Engineer: The target is a MoaD/ThiS family protein from Actinomycetota: MAAQMKTGEGLVRVEFFGPFREFGHRVDLTVPSEVSFEELVSLLEERVGPGFADRAARRNTTFILDSRIVPPQALGEVRVCPGDRAAFALLVGGG

The starting design is a 74-residue minibinder: MSKEDERFLILQAILNGAIREALKFYKKYGDAGLKDFLRDYAYSEVRKNFSEEEFEEIKKDLDEFIEILYIFLQ

Modelled complex:
Amino acid sequence: MAAQMKTGEGLVRVEFFGPFREFGHRVDLTVPSEVSFEELVSLLEERVGPGFADRAARRNTTFILDSRIVPPQALGEVRVCPGDRAAFALLVGGG
Amino acid sequence: MSKEDERFLILQAILNGAIREALKFYKKYGDAGLKDFLRDYAYSEVRKNFSEEEFEEIKKDLDEFIEILYIFLQ
């Protein structure tokens, strides 16, 4: 491990906006260590219910991690670490 | 790639730049004026890349997303 990515316990705070509000406003997930985007989505679906993964996979879904929007082509490289904040939202402009 | 897909990616890139500038603003001035700065910067960048007609088509949803970013950057 070249660097630690966060401080404290393994909580990731995930906020929901727009159409994602059907799953609630916010979820605090306990994660043992860094997780991939796919792992994060799986954990969220287990927590908030069926349909989340399908919604998150929609073309207009925008994922925010800490201080940046993660473009679709970069989602496979995402590492979400304890202490991070994330959000799921819809950005219009892509139909 | 559809026209809407292209606009989506361009908007994401613009909004990422706006986030970076808003964080610099926040570090220097705190919350005072942050939302106005974010909106004004985002509007300026969108108008550089989109026609006025395109801007009007997306403005409502852009305003909603600016609110989301403002909340999240806090």

Where does it sit?

Analyst: Across the target's strands, neighbouring loops and C-terminal tail. Binder helix 1 runs past target R59, T62, I69, P72 and L91, while helix 3 reaches target F17, I64, R85 to A87 and V92. All structures and binding changes here are computed, not measured.

Engineer: What does F50L do?

Analyst: It underperforms the starting design in silico. Neither side chain at this binder loop position makes steady target contact. Binder Q12 loses its hydrogen bond to target T62, so any effect is probably indirect.

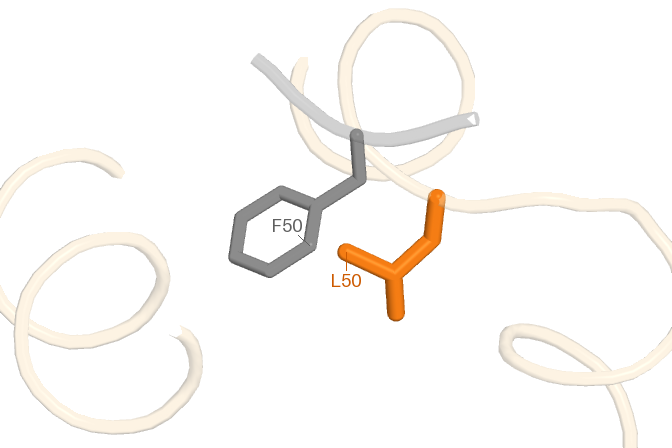
F50L has no target residue near enough to draw; close-ups show old side chains in gray, new ones in orange and target residues in blue. The close-ups each come from a single predicted structure, whose polar contacts are dashed; a bond that most other predictions lack is treated as absent in the text.

Engineer: And D61S?

Analyst: Predicted affinity increases, making this the best design so far. In helix 3, aspartate only rests against target V92. Serine keeps that contact and adds a hydrogen bond to the V92 backbone. A small, neutral hydroxyl seems to suit the tail better than a carboxylate.

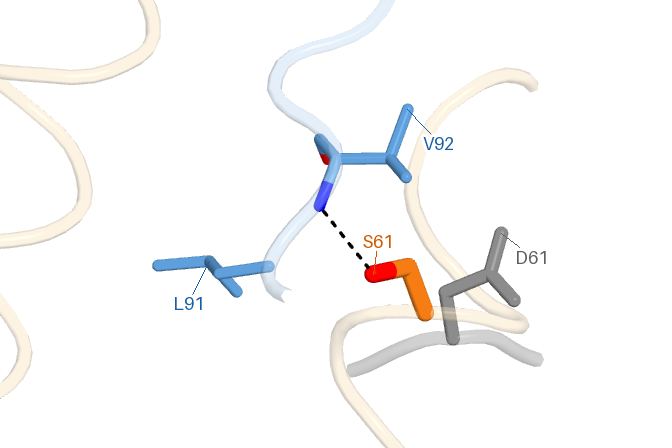
D61S with target L91 and V92.

Engineer: With S61 kept, how does L69I/F72E fare?

Analyst: It is predicted to bind worse. Binder F72 lies against target E15, I64, D66 and R85 to A87. Glutamate gives up that packing and brings a negative charge near E15, a likely penalty. Binder position 69 also loses its faint contact with target I64.

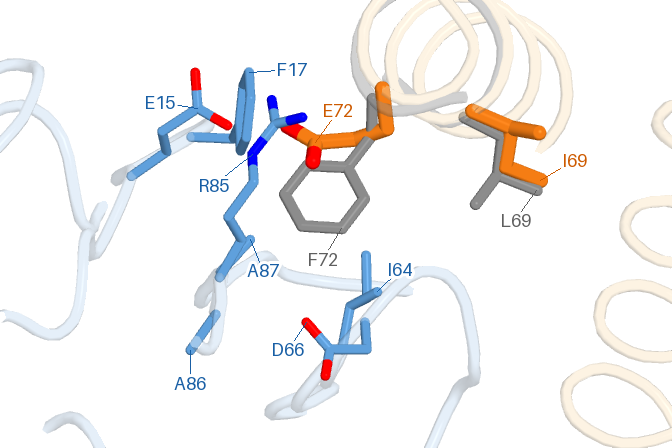
L69I/F72E with target E15, I64 and R85 to A87.

Engineer: What about L9Q/Q12E in helix 1?

Analyst: That is predicted to impair binding severely. Binder L9 covers target P72, whereas glutamine only grazes Q73. Binder E12 still touches target I69 but lacks the hydrogen bond to T62, perhaps because glutamate has no side-chain donor. Either loss could matter.

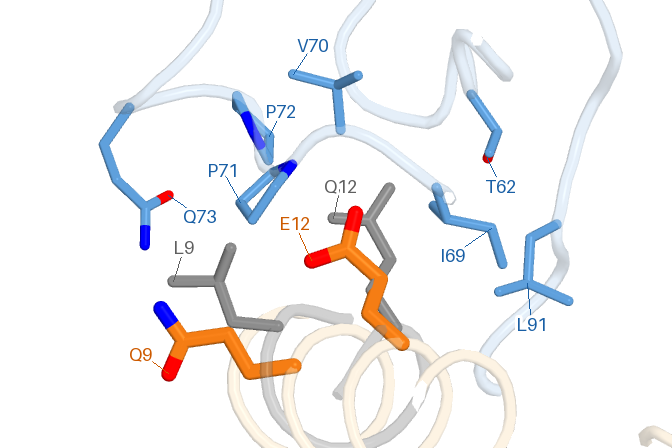
L9Q/Q12E with target T62, I69, P72 and Q73.

Engineer: How about I58V/F65M in helix 3?

Analyst: It outperforms the best design so far in silico and replaces it. Binder V58 keeps the contact with target G93. M65 touches fewer residues than phenylalanine, retaining target T62 and L91, while binder L69 now settles against target I64 and I69. Flexible methionine may let the helix seat better, though the changes aren't separated.

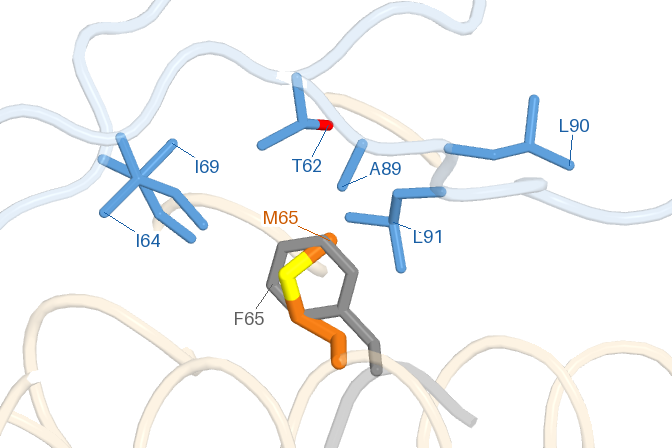
F65M with target T62, I64, I69 and L91.

Engineer: Building on that, F8R/Q12E/E64D?

Analyst: Predicted affinity decreases sharply. Binder F8 sits among target N60, P72 and L91. Arginine adds hydrogen bonds to the R59 and T61 backbone, but puts a charge beside nonpolar residues. Binder E12 again lacks the T62 bond, and binder position 64 has no steady contact either way.

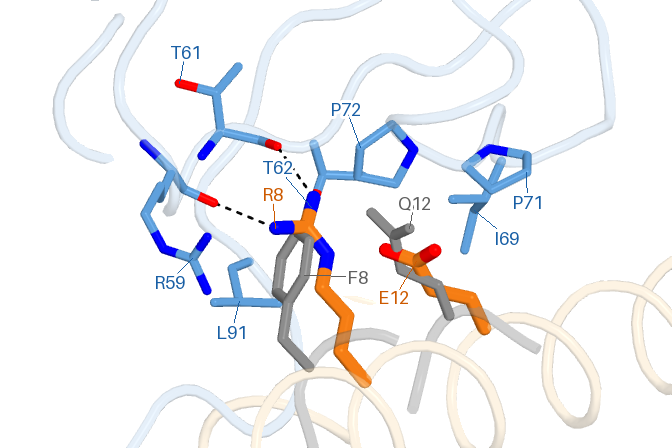
F8R and Q12E with target R59, T61, T62, P72 and L91.

Engineer: What happens with R7E/L15V/L69K?

Analyst: It is predicted to bind far worse, with no reliable placement on the target. Beforehand, binder R7 hydrogen-bonds to the target G93 backbone, L15 touches target I69 and L91, and L69 meets target I64 and I69. Reversing a charge, shrinking one leucine and charging another could each contribute.

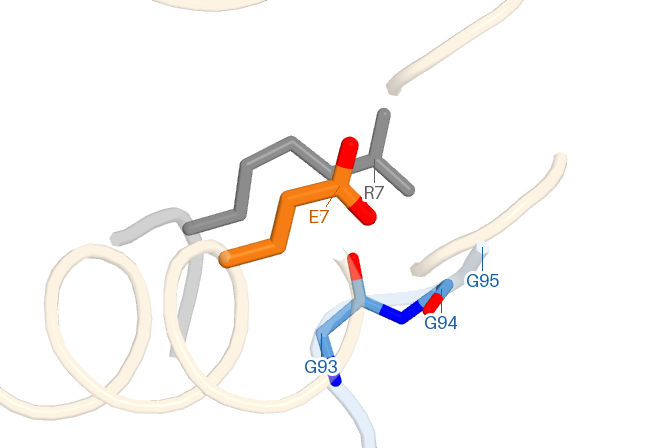
R7E, overlaid on the earlier design's pose, with target G93 to G95.

Engineer: And D5E/F8Y/M65N?

Analyst: This variant underperforms badly in silico. Binder E5 keeps the salt bridge to target R59. Y8 adds backbone hydrogen bonds with target R59 and T61, and N65 with target L90, but position 65 leaves target T62 and binder Q12 loses its bond there. The new polar contacts apparently don't compensate.

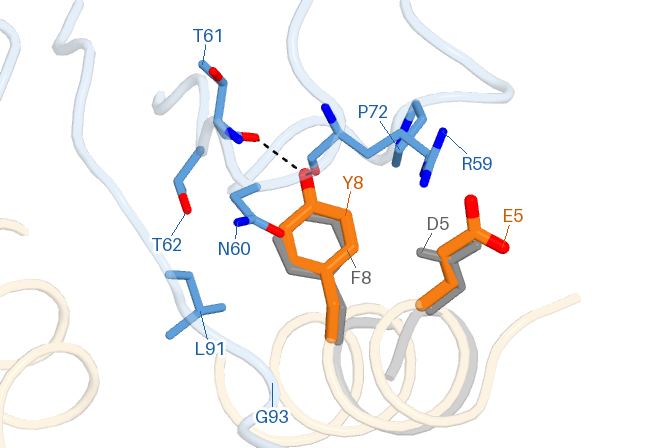
D5E and F8Y with target R59, N60, T61, P72 and L91.

Engineer: What about D5E/F8M/L15I?

Analyst: It is predicted to diminish binding. The salt bridge to target R59 survives, and binder I15 touches the same residues as leucine. Binder M8 reaches target R59 but loses P72, suggesting that the flat ring fills this spot better.

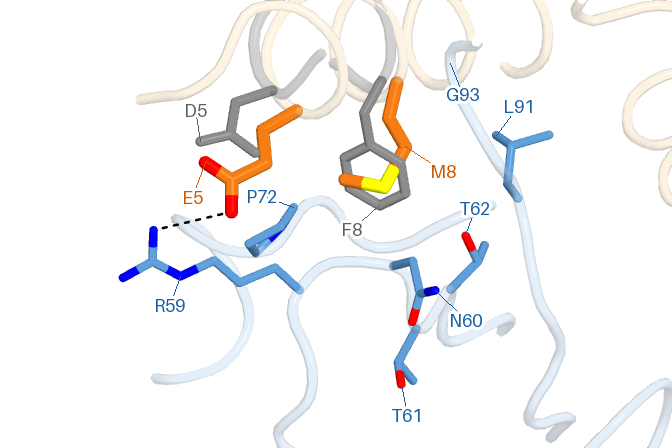
D5E and F8M with target R59, N60, P72 and L91.

Engineer: And L69M alone?

Analyst: Predicted affinity decreases. Both binder side chains lie against target I64 and I69, so the contacts don't explain the difference.

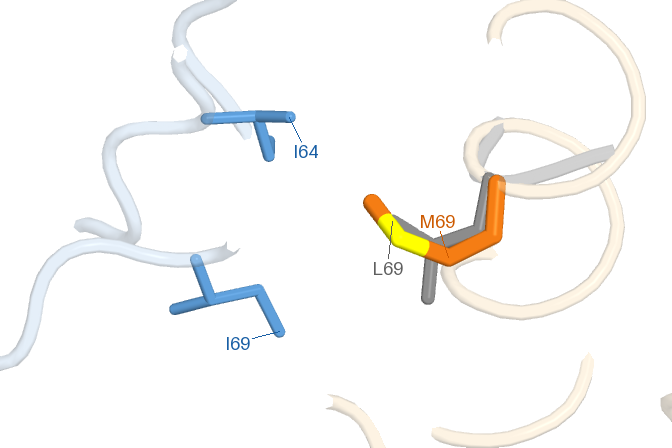
L69M with target I64 and I69.

Engineer: How does E4G/R7M/I68T do?

Analyst: It is predicted to boost binding and becomes the best design so far. Binder position 4 only brushes the target's tail, before and after. M7 trades arginine's hydrogen bond for packing along target G93 and G94, whose exposed backbone may suit a flexible, neutral chain. Binder T68 stays on target F17, now joined by binder I71, while L69 loses its contacts. No single change can take the credit.

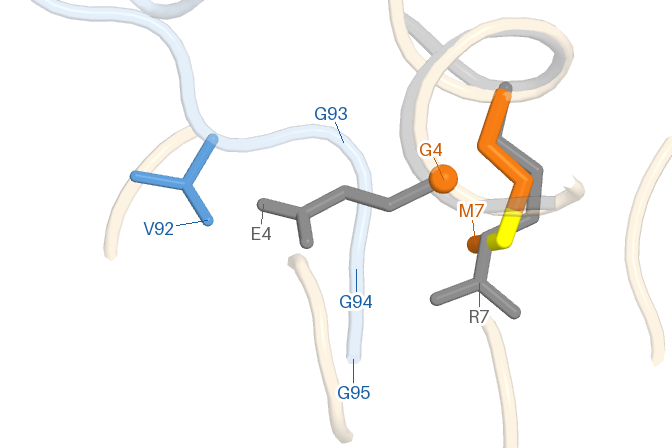
E4G and R7M with target V92 to G95.

Engineer: From there, M7R/L11F?

Analyst: The variant is predicted to bind much worse. Binder R7 touches target G94 but not G93. F11 keeps leucine's contact with target L91 and extends to G93, which binder V58 no longer reaches. The larger ring may crowd the tail.

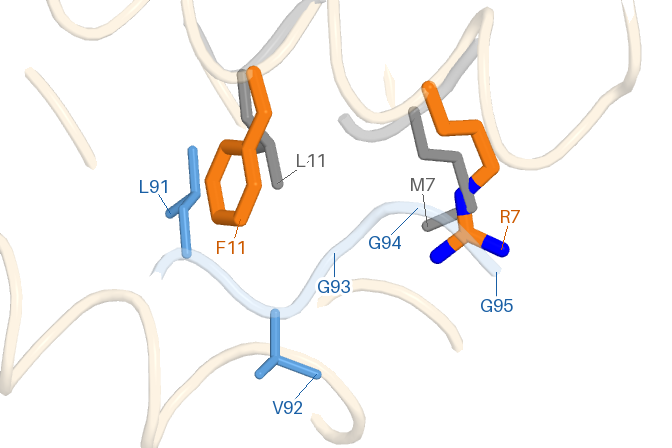
M7R/L11F with target L91 to G95.

Engineer: What does Q12R/I19F do?

Analyst: Predicted affinity decreases steeply. Binder R12 abandons target T62 and I69 to hydrogen-bond with the R59 and T61 backbone, and binder F8 and L9 both lose target P72. Binder F19 shifts off target I69 toward I64 and R68. The bulkier pair seems to disturb packing along helix 1.

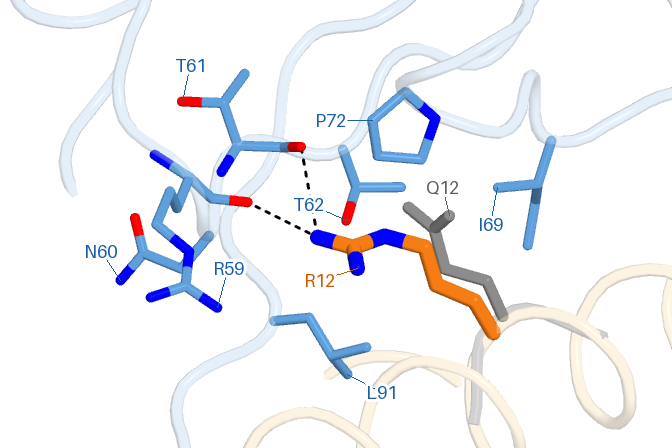
Q12R with target R59, T61, T62, I69 and P72.

Engineer: And F8R/V58I?

Analyst: It is predicted to impair binding greatly. The binder adopts another pose, where neither position holds steady contact, giving up target N60, P72, L91 and G93. Since I58 is present in the starting design, replacing the ring with a charge is the likelier cause.

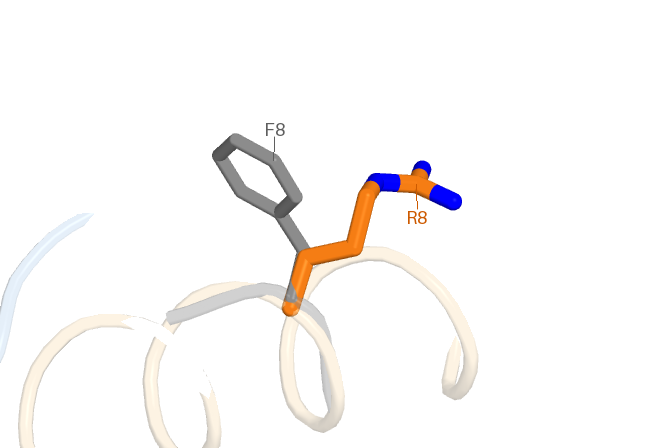
F8R, with the old binder overlaid on the new pose and no target residue near enough to draw.

Engineer: How about F8M/N16M/I71V?

Analyst: In silico it underperforms by a wide margin. The pose shifts, and all three positions lose steady contact. Besides removing the F8 ring, the variant trims the binder residue on target F17 and removes binder N16's hydrogen bond to the target I69 backbone. Their shares can't be separated.

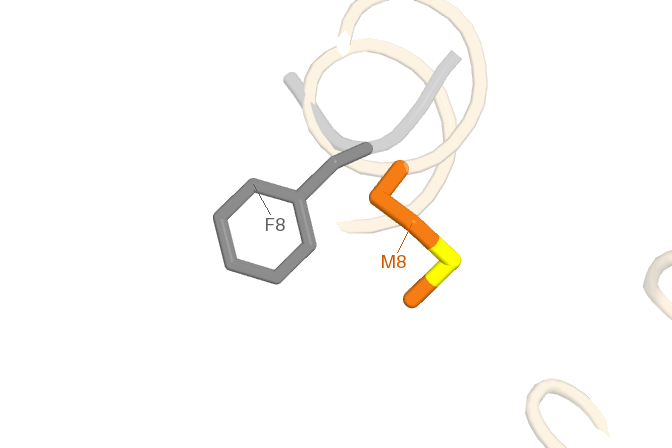
F8M, with the old binder overlaid on the new pose and no target residue near enough to draw.

Engineer: What about D5E by itself?

Analyst: Predicted affinity is about unchanged, so D5 stays. Either acid forms the salt bridge with target R59. That suggests the earlier variants containing D5E suffer from their other changes.

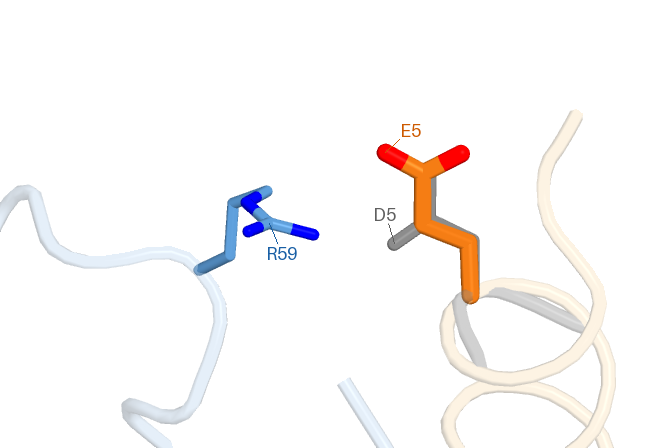
D5E with target R59.

Engineer: And Q12L/F72V?

Analyst: It is predicted to diminish binding substantially. The binder is placed differently, with neither new residue in steady contact. Leucine cannot make glutamine's hydrogen bond to target T62, and valine is probably too small to span the target strands from F17 to A87.

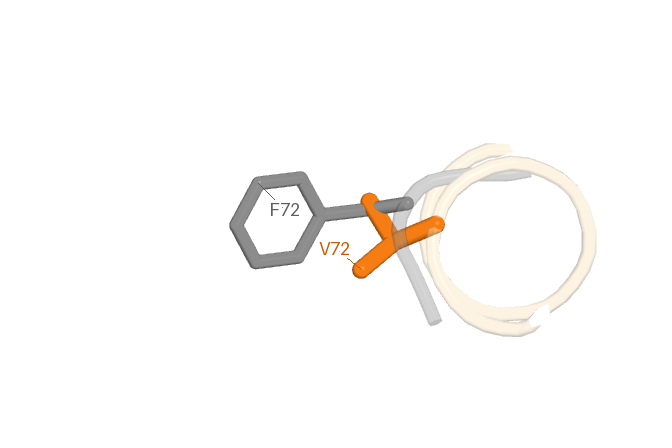
F72V, with the old binder overlaid on the new pose and no target residue near enough to draw.

Engineer: What happens with M7R/L11A/I71D?

Analyst: Predicted affinity decreases markedly, and no pose is dependable. The variant alters the binder's contact with target G93 and G94, shortens a side chain on target L91, and charges the one on target F17. Lost nonpolar packing is a plausible explanation.

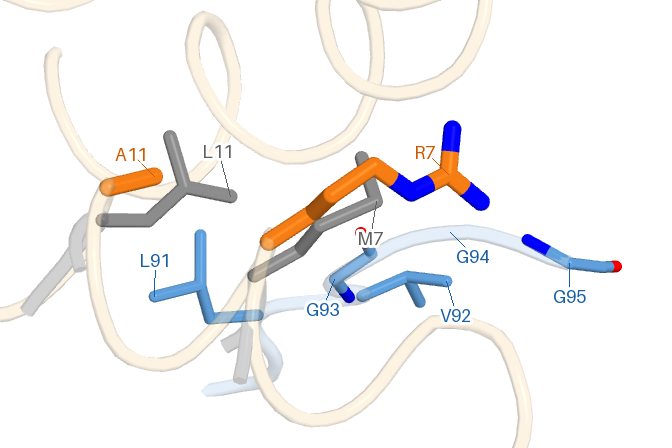
M7R and L11A, overlaid on the earlier design's pose, with target L91 to G95.

Engineer: And D5Y/I19N?

Analyst: It is predicted to bind far worse, and its position on the target is uncertain. Tyrosine cannot form the salt bridge to target R59, and asparagine replaces a nonpolar side chain lying on target S67 and I69. Either could be responsible.

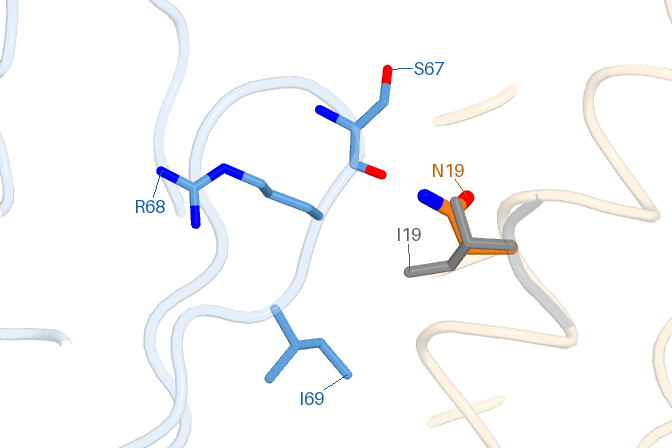
I19N, overlaid on the earlier design's pose, with target S67, R68 and I69.

Engineer: Which design is best overall?

Analyst: The one carrying E4G/R7M/I58V/D61S/F65M/I68T, which has a confidently modelled interface and is predicted to bind far better than the start: MSKGDEMFLILQAILNGAIREALKFYKKYGDAGLKDFLRDYAYSEVRKNFSEEEFEEVKKSLDEMIETLYIFLQ

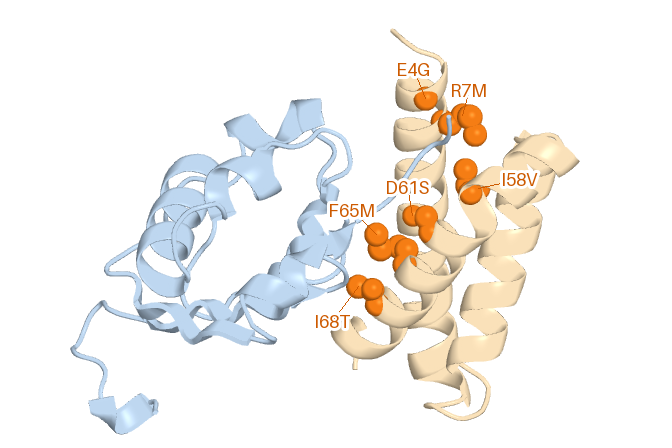
The final complex, with the target pale blue, the binder pale orange and side chains that differ from the start as orange spheres.

Engineer: So what does this target want from a binder?

Analyst: The predictions favor nonpolar cover for target I69, P72 and L91, supplied by binder F8, L9, L11, L15, I19 and M65. They also favor a large ring at binder 72 across the strands, with binder T68 and I71 on target F17.

Polar groups are favored in specific places: a small hydroxyl at binder 61 for the target V92 backbone, the amides Q12 and N16 for target T62 and the I69 backbone, and either acid at binder 5 for target R59. Neutral M7 and V58 lie along the target's glycine tail.

The predictions disfavor variants that replace F8 or Q12, enlarge or shrink L11, put charges on the nonpolar contacts, or place an acid near target E15. Extra hydrogen bonds don't rescue those variants. Most of this evidence comes from combined changes, so the support for any one position is less certain than for D61S.